# Side-chain replacements in a minibinder for a Mobiluncus single-stranded DNA-binding protein

The target is single-stranded DNA-binding protein from Mobiluncus.

Target sequence: MSGEPTMTVTGNLAADPEYRPVGETGVASFRIGSTPWKTVDGERQNGTTLWLDVEAWGALGEQAANLLKKGHTVLVQGSLMQDEWTNEEGQVRSRFKLRAINIGVDIRFQTVSVTKNTPQGTAIPVQTTAPAPAQKPAKKAKTAKQAAAPVPVQEAPTEYEEVDDSVF

Starting binder sequence: HSEDEKSQELMRKVYRIIMRAVRELREKGEDPSLTIYLTPYERDGNLSANLYIESADGTAARFEVSAKDD

Predicted structure:
Amino acid sequence: MSGEPTMTVTGNLAADPEYRPVGETGVASFRIGSTPWKTVDGERQNGTTLWLDVEAWGALGEQAANLLKKGHTVLVQGSLMQDEWTNEEGQVRSRFKLRAINIGVDIRFQTVSVTKNTPQGTAIPVQTTAPAPAQKPAKKAKTAKQAAAPVPVQEAPTEYEEVDDSVF
Amino acid sequence: HSEDEKSQELMRKVYRIIMRAVRELREKGEDPSLTIYLTPYERDGNLSANLYIESADGTAARFEVSAKDD
């Protein structure tokens, strides 16, 4: 068994993910912020933000890069990883990041439109739509990518973290 | 960035707790799988979190972790 523990953290994307090809696959990188809050004298007070770097590989990474935007609230389940390196000044540094296994879009404060991914070589029948679509792509992630793009996601409401982290 | 540094210090402490739990399970010959939730909360300007850890047999523990030891 791999034995790597998995952890779950929720937060808002600080910026759009960056995607970098690596060999025959690739990785999406992004940062989430989780800001706790409490009520003081009837007013909300935000605490210090927990910032966490996330990377997602392969098909999950491609989906993250295509679908996630700054401000989206997500739940990330993944493995906590430690990286070490030496900076330009000769100092050994380390950073922690989450290698995502699953990424969920939190529907509490944002509107989400969902389209199922069609396995290659299998078309999902289009019921009652007049012509059968000629969209059986020979090999096209690009067609799937365009299908994923039509949702103009409004800015996430102000604070998923404000509600869940504080109450829970 | 001050918040970034606090986040990394918190995660270092979280990582140590997790890895200790994994090591202890492995030394006992038990399944080292863990289900973990980390929930930040504010405490007097000190970045803090509740760390919930549950082992494969359902045994669970909670830890309060803060970026600063004070």

All structures and outcomes here are computed predictions, with no laboratory measurement behind them.

## Glu42Met

The Glu42Met variant is predicted to bind more strongly than the starting design. Glu42, on the binder's first strand, touches target Gly47 and hydrogen bonds to the backbone of target Thr48. Methionine gives up that bond but lies against both residues and reaches target Pro36, which binder Pro40 releases. Binder Leu38 also gains a backbone hydrogen bond with target Thr8.

A flexible, nonpolar side chain probably suits these target loops better than a carboxylate, which is costly to remove from water. This variant becomes the incumbent, the best design so far and the basis for further replacements.

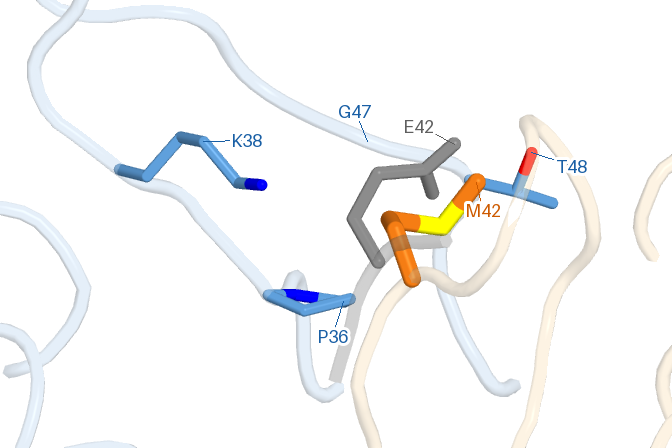
Glu42Met beside target Pro36, Lys38, Gly47 and Thr48, with the old side chain gray, the new one orange and target residues blue. In every panel, a dashed line is a polar contact in that particular model; only those that persist from model to model count as bonds in the text.

## Glu3Asp

Following Glu3Asp, the modelled complex is about as stable as the incumbent's. Near the start of the binder's helix, Glu3 hydrogen bonds to target Trp51 and the backbone of target Thr49. The shorter aspartate loses the Trp51 bond but keeps the other, along with contact to target Thr48. The Trp51 bond thus appears dispensable. The incumbent stays.

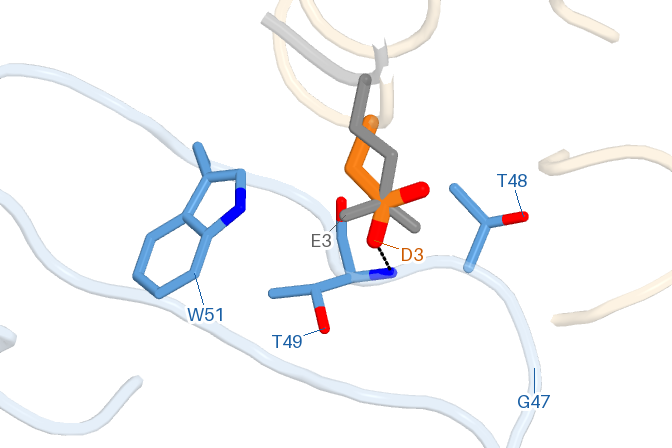
Glu3Asp with target Gly47, Thr48, Thr49 and Trp51.

## Glu3Arg, Leu34Tyr, Tyr37Phe and Leu47Lys

Together, these replacements are predicted to strongly disfavor complex formation. Arg3 loses the glutamate's hydrogen bonds and brings positive charge close to target Arg31. On the binder's first strand, Tyr34 gives up leucine's contact with target Pro5 and its backbone bond with target Thr6, while Phe37 still meets target Thr8. On the second strand, Lys47 bonds to the backbone of target Thr49 but leaves target Leu50.

The binder settles differently. Charge repulsion, weakened strand pairing and lost nonpolar contact could each contribute, and the variant is discarded.

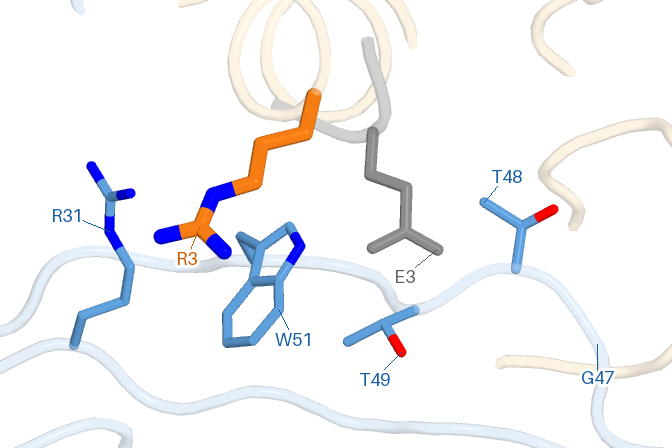
Glu3Arg with target Arg31, Thr48, Thr49 and Trp51.

## Glu64Asn

The prediction for Glu64Asn is essentially no change in binding. Position 64, on the binder's third strand, has no lasting contact with the target as either residue, which probably explains why removing its charge matters little. The incumbent is retained.

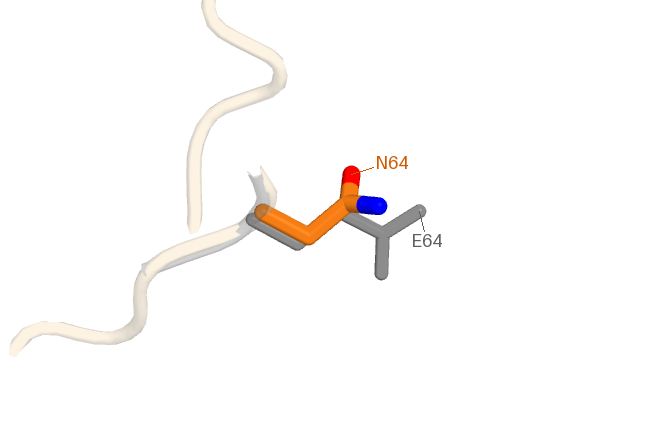
Glu64Asn, with no target residue near enough to draw.

## Leu38Met

Leu38Met seems neutral for predicted binding. Like leucine, methionine on the binder's first strand rests against target Met7 and forms a backbone hydrogen bond with target Thr8. It also reaches target Val9, and binder Ile36 gains contact with target Pro5. These additions bring no evident benefit, so Leu38 stays.

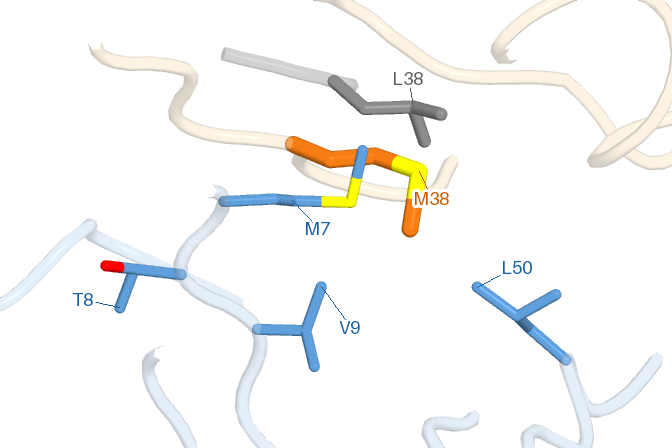
Leu38Met with target Met7, Thr8, Val9 and Leu50.

## Glu3Arg, Ser7Gln, Thr39Ser and Leu47Ala

Built from the incumbent, this variant is predicted to be much the weaker binder. Arg3 makes no persistent target contact, and the small Ala47 loses target Leu50 and only grazes target Thr48. In the helix, Gln7 preserves serine's hydrogen bonds to the backbone of target Thr49 and Trp51. Position 39, on the first strand, remains out of contact.

The binder moves, and its Met11 and Leu34 lose target Met7 and Pro5, respectively. Both large losses so far combine Arg3 with the removal of Leu47, so either could be responsible. Nothing is carried forward.

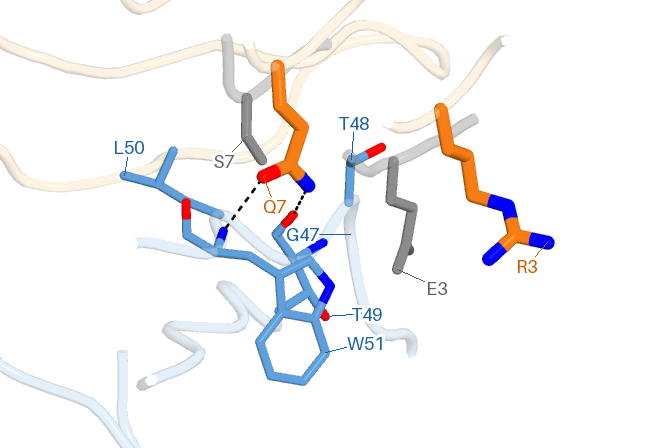
Ser7Gln and Glu3Arg with target Thr48, Thr49, Leu50 and Trp51.

## Met11Leu

In the Met11Leu variant, predicted binding is about as strong as in the incumbent. Met11 projects from the binder's helix into a hydrophobic patch of target Met7, Leu52, Leu80 and Phe96. The shorter, branched leucine keeps Leu52 and Phe96 and meets target Leu50 in place of the others.

Binder Leu38 and Pro40 gain contacts while binder Glu3 loses some, so the changes may offset one another. Met11 is kept.

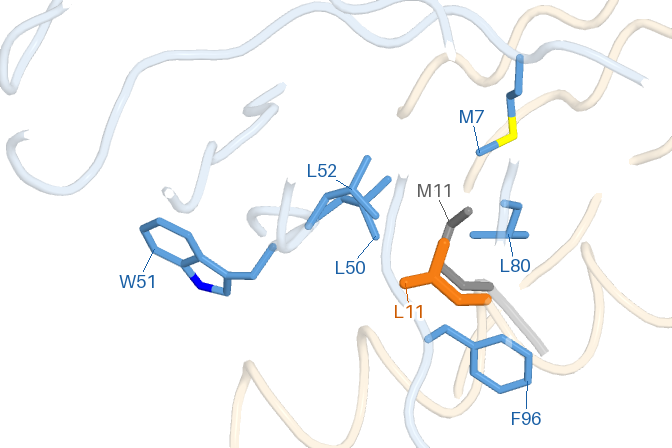
Met11Leu with target Met7, Leu50, Leu52, Leu80 and Phe96.

## Glu3Asp, Ser33Gly, Asn50Arg and Glu64Asn

Following these replacements, the complex is predicted to be more stable. Asp3 again keeps the bond to the backbone of target Thr49 and loses the one to target Trp51. Gly33, in the loop before the binder's first strand, brushes target Gly3, Glu4 and Pro5, whereas serine brushes only Gly3. On the second strand, Arg50 lies against target Glu161, which asparagine does not engage. Asn64 lightly touches target Val163.

Arginine's long, positive side chain plausibly suits this acidic stretch of the target, and glycine may let the binder's loop fit more easily. Because Glu3Asp and Glu64Asn are each neutral alone, suspicion falls on the other replacements, but neither is isolated. The variant becomes the incumbent, with all four carried forward.

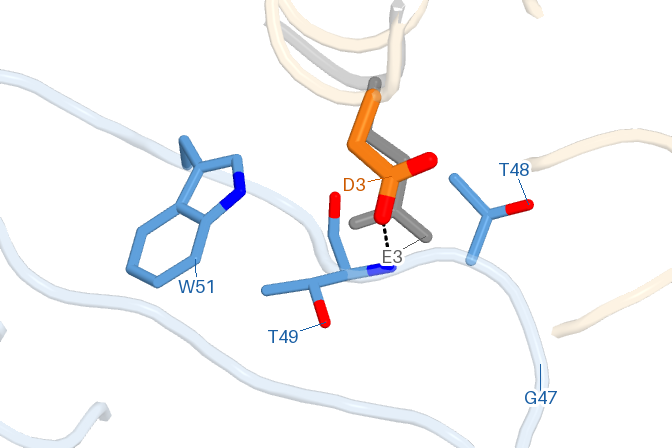
Glu3Asp with target Gly47, Thr48, Thr49 and Trp51.

## Met11Leu in the Arg50 background

Met11Leu likely leaves complex formation unaffected in this model. Methionine now contacts target Leu50, Leu52, Leu80 and Phe96, and leucine retains only Leu52 and Phe96. Covering this shared part of the patch may be sufficient. The incumbent stands.

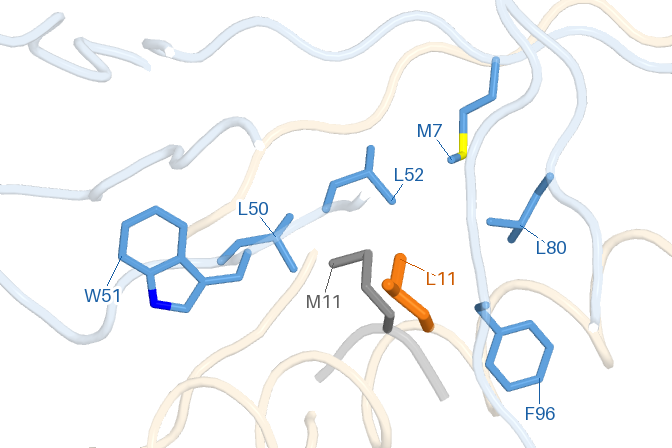
Met11Leu among target Leu50, Leu52, Leu80 and Phe96.

## Leu38Met in the Arg50 background

The computed verdict on Leu38Met is no appreciable change. Methionine again adds target Val9 while preserving the contact with target Met7 and the backbone bond with target Thr8. Either nonpolar side chain appears adequate, and leucine remains.

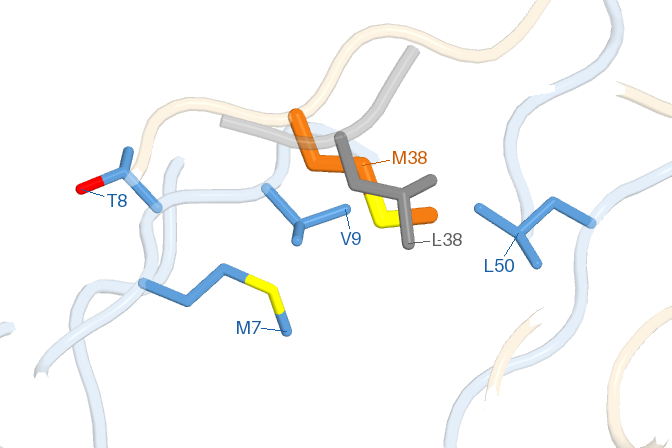
Leu38Met beside target Met7, Thr8, Val9 and Leu50.

## Met11Leu, Ile36Leu, Leu38Ile and Phe63Glu

This combination appears neutral for predicted binding. Leu11 keeps target Leu52 and Phe96. On the first strand, Leu36 and Ile38 preserve the backbone bonds to target Thr6 and Thr8 and the contact with target Met7, and Ile38 adds target Val9. On the third strand, Glu63 loses phenylalanine's contact with target Phe168.

Although the binder repositions, the conservative exchanges maintain strand pairing, which may explain the tolerance. The aromatic contact seems expendable in this setting. The incumbent is unchanged.

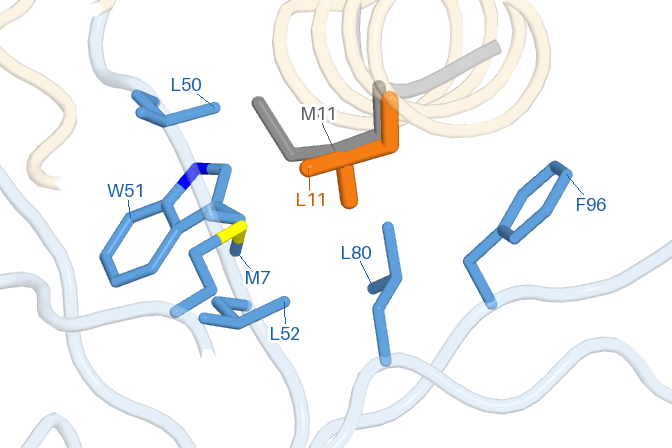
Met11Leu with target Met7, Leu50, Leu52, Leu80 and Phe96.

## Asp3Asn, Tyr15Glu, Asp31Glu and Leu34Glu

Compared with the incumbent, this variant is expected to be the weaker binder. Asn3 loses the bond to the backbone of target Thr49. In the helix, Glu15 still meets target Leu80 and Phe96 but loses tyrosine's contact with target Gln82. In the loop, Glu31 gives up a faint touch on target Ser2 and Gly3. Glu34 keeps its backbone pairing with target Thr6 but leaves target Pro5.

The binder shifts, and its Ile18 and Ile36 lose target Pro5 and Met7, respectively, while its Thr35 gains hydrogen bonds to target Thr6. Placing carboxylates where larger nonpolar surfaces meet the target is a plausible cause, though unproven. The variant is set aside.

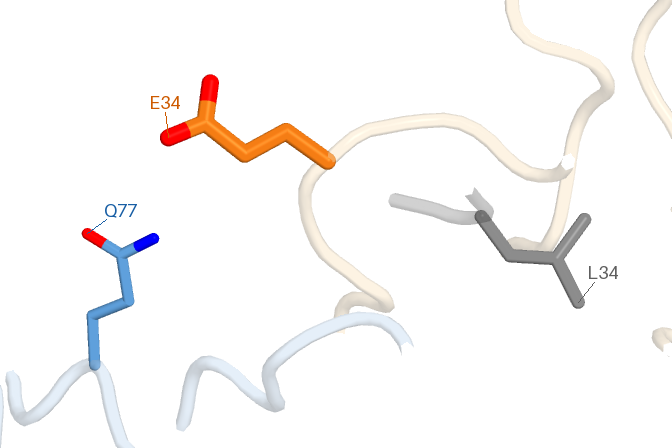
Leu34Glu with target Gln77, the old binder overlaid on the new pose.

## Pro32Gln, Leu47Phe, Tyr52Arg and Ser55Ala

In this variant, the modelled association is weaker than in the incumbent. Gln32 loosens the loop's contact with target Gly3. Phe47 keeps target Thr48 and Leu50 and adds target Thr49, while positions 52 and 55 on the second strand stay clear of the target. Binder Met11 loses target Leu50, and binder Lys13 gains a salt bridge with target Asp165.

The contacts do not clearly explain the loss. Phenylalanine may crowd its neighbors, or removing proline may relax the loop. The incumbent remains.

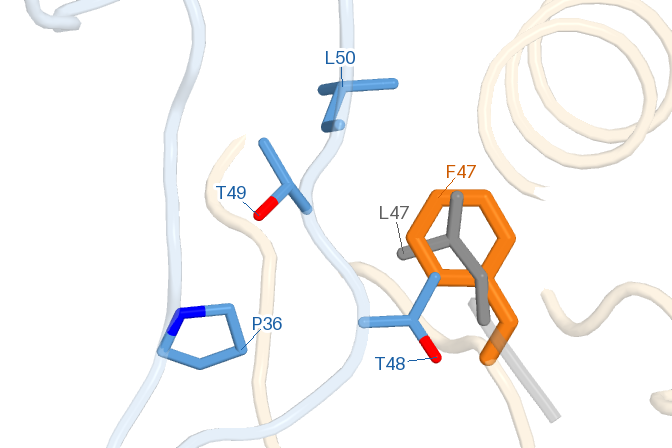
Leu47Phe with target Pro36, Thr48, Thr49 and Leu50.

## Ala60Val

Following Ala60Val, the complex is computed to be about equally stable. Neither residue at this third-strand position holds a contact with the target, so the added nonpolar surface presumably has nothing to cover. Ala60 is kept.

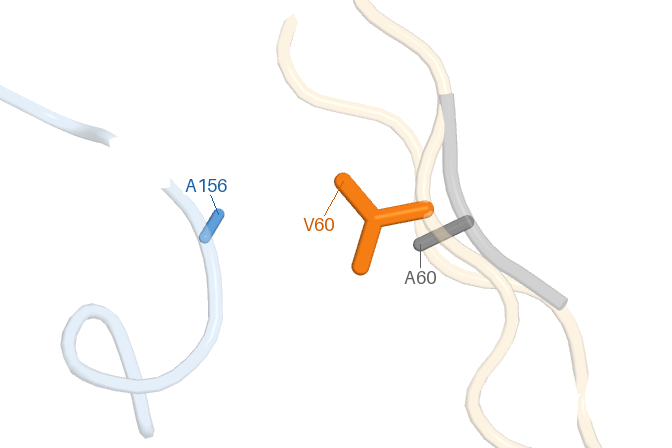
Ala60Val with target Ala156.

## Asp3Ser, Asp31Ser, Leu38Ala and Tyr41Arg

These replacements are predicted to disfavor complex formation. Ser3 hydrogen bonds to target Trp51 and the backbone of target Thr49 but leaves target Thr48. Ser31, like aspartate, only skims target Ser2 and Gly3. Ala38 retains target Met7 and the backbone bond with target Thr8. On the first strand, Arg41 trades a slight touch on target Pro36 for contact with target Glu162.

The binder's placement changes, although most of these contacts survive. Alanine may fill position 38 less well than leucine, methionine or isoleucine, but the cause is unresolved. Reaching the acidic stretch with another arginine does not rescue the combination, which is dropped.

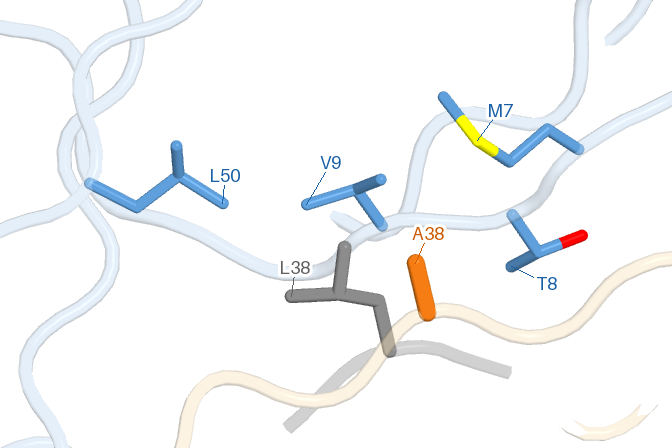
Leu38Ala with target Met7, Thr8, Val9 and Leu50.

## Ala60Tyr

The prediction for Ala60Tyr is no real change in binding. Even this large aromatic side chain finds no consistent target partner, supporting the view that position 60 lies outside the interface. The incumbent is retained.

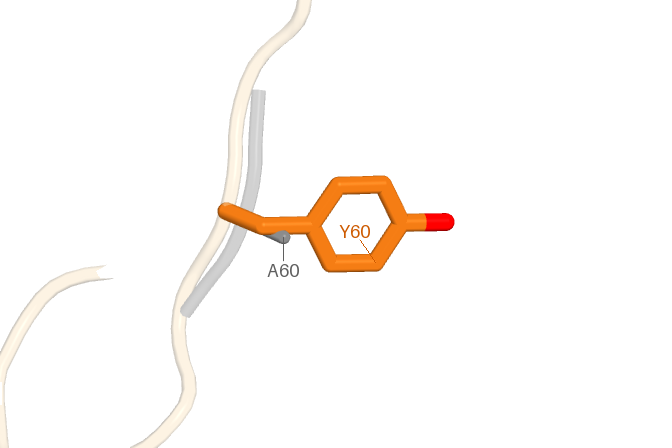
Ala60Tyr, with no target residue near enough to draw.

## Asp3Glu

Asp3Glu looks neutral for predicted binding. Glutamate regains the hydrogen bond to target Trp51 but loses aspartate's contact with target Thr48 and its bond to the backbone of target Thr49. The two acids appear interchangeable, and Asp3 stays.

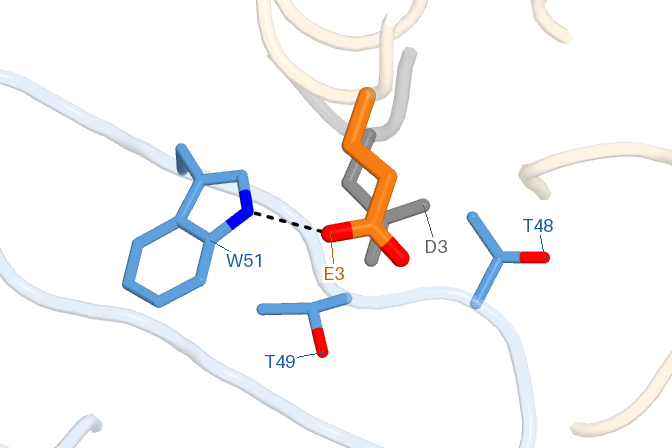
Asp3Glu with target Thr48, Thr49 and Trp51.

## The resulting design

The best design carries Glu3Asp, Ser33Gly, Glu42Met, Asn50Arg and Glu64Asn. It is predicted to bind better than the starting design, and its interface is modelled with confidence.

Final binder sequence: HSDDEKSQELMRKVYRIIMRAVRELREKGEDPGLTIYLTPYMRDGNLSARLYIESADGTAARFNVSAKDD

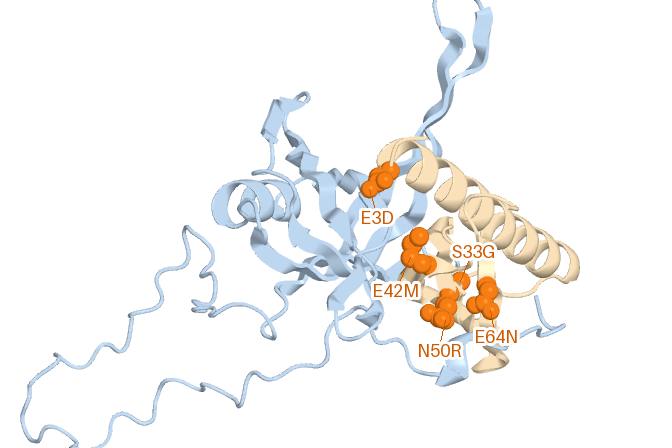
The final complex, with the target pale blue, the binder pale orange and side chains that differ from the start as orange spheres.

## What the target wants from a binder

The predictions favor a binder strand that pairs with the backbone of target Thr6 and Thr8, with aliphatic side chains at binder positions 34, 36 and 38 covering target Pro5 and Met7. They also favor methionine or leucine at binder position 11, against target Leu52 and Phe96. Binder Tyr15 extends this patch to target Leu80, and binder Leu47 covers target Leu50.

Polar contacts flank this core. Either acid serves at binder position 3, and binder Ser7 bonds to the backbone of target Thr49 and Trp51. Binder Asp4 forms salt bridges with target Arg31 and Arg95, though it is never varied. The clearest single preference is methionine over glutamate at binder position 42, beside target Pro36, Gly47 and Thr48. Binder Gly33 and Arg50 are favored only as part of a group, while positions 60 and 64 tolerate the replacements tried.

The predictions caution against arginine at binder position 3, glutamate at 15, glutamate or tyrosine at 34, alanine at 38, and lysine, alanine or phenylalanine at 47. Each appears only in a losing combination, so its individual cost remains uncertain.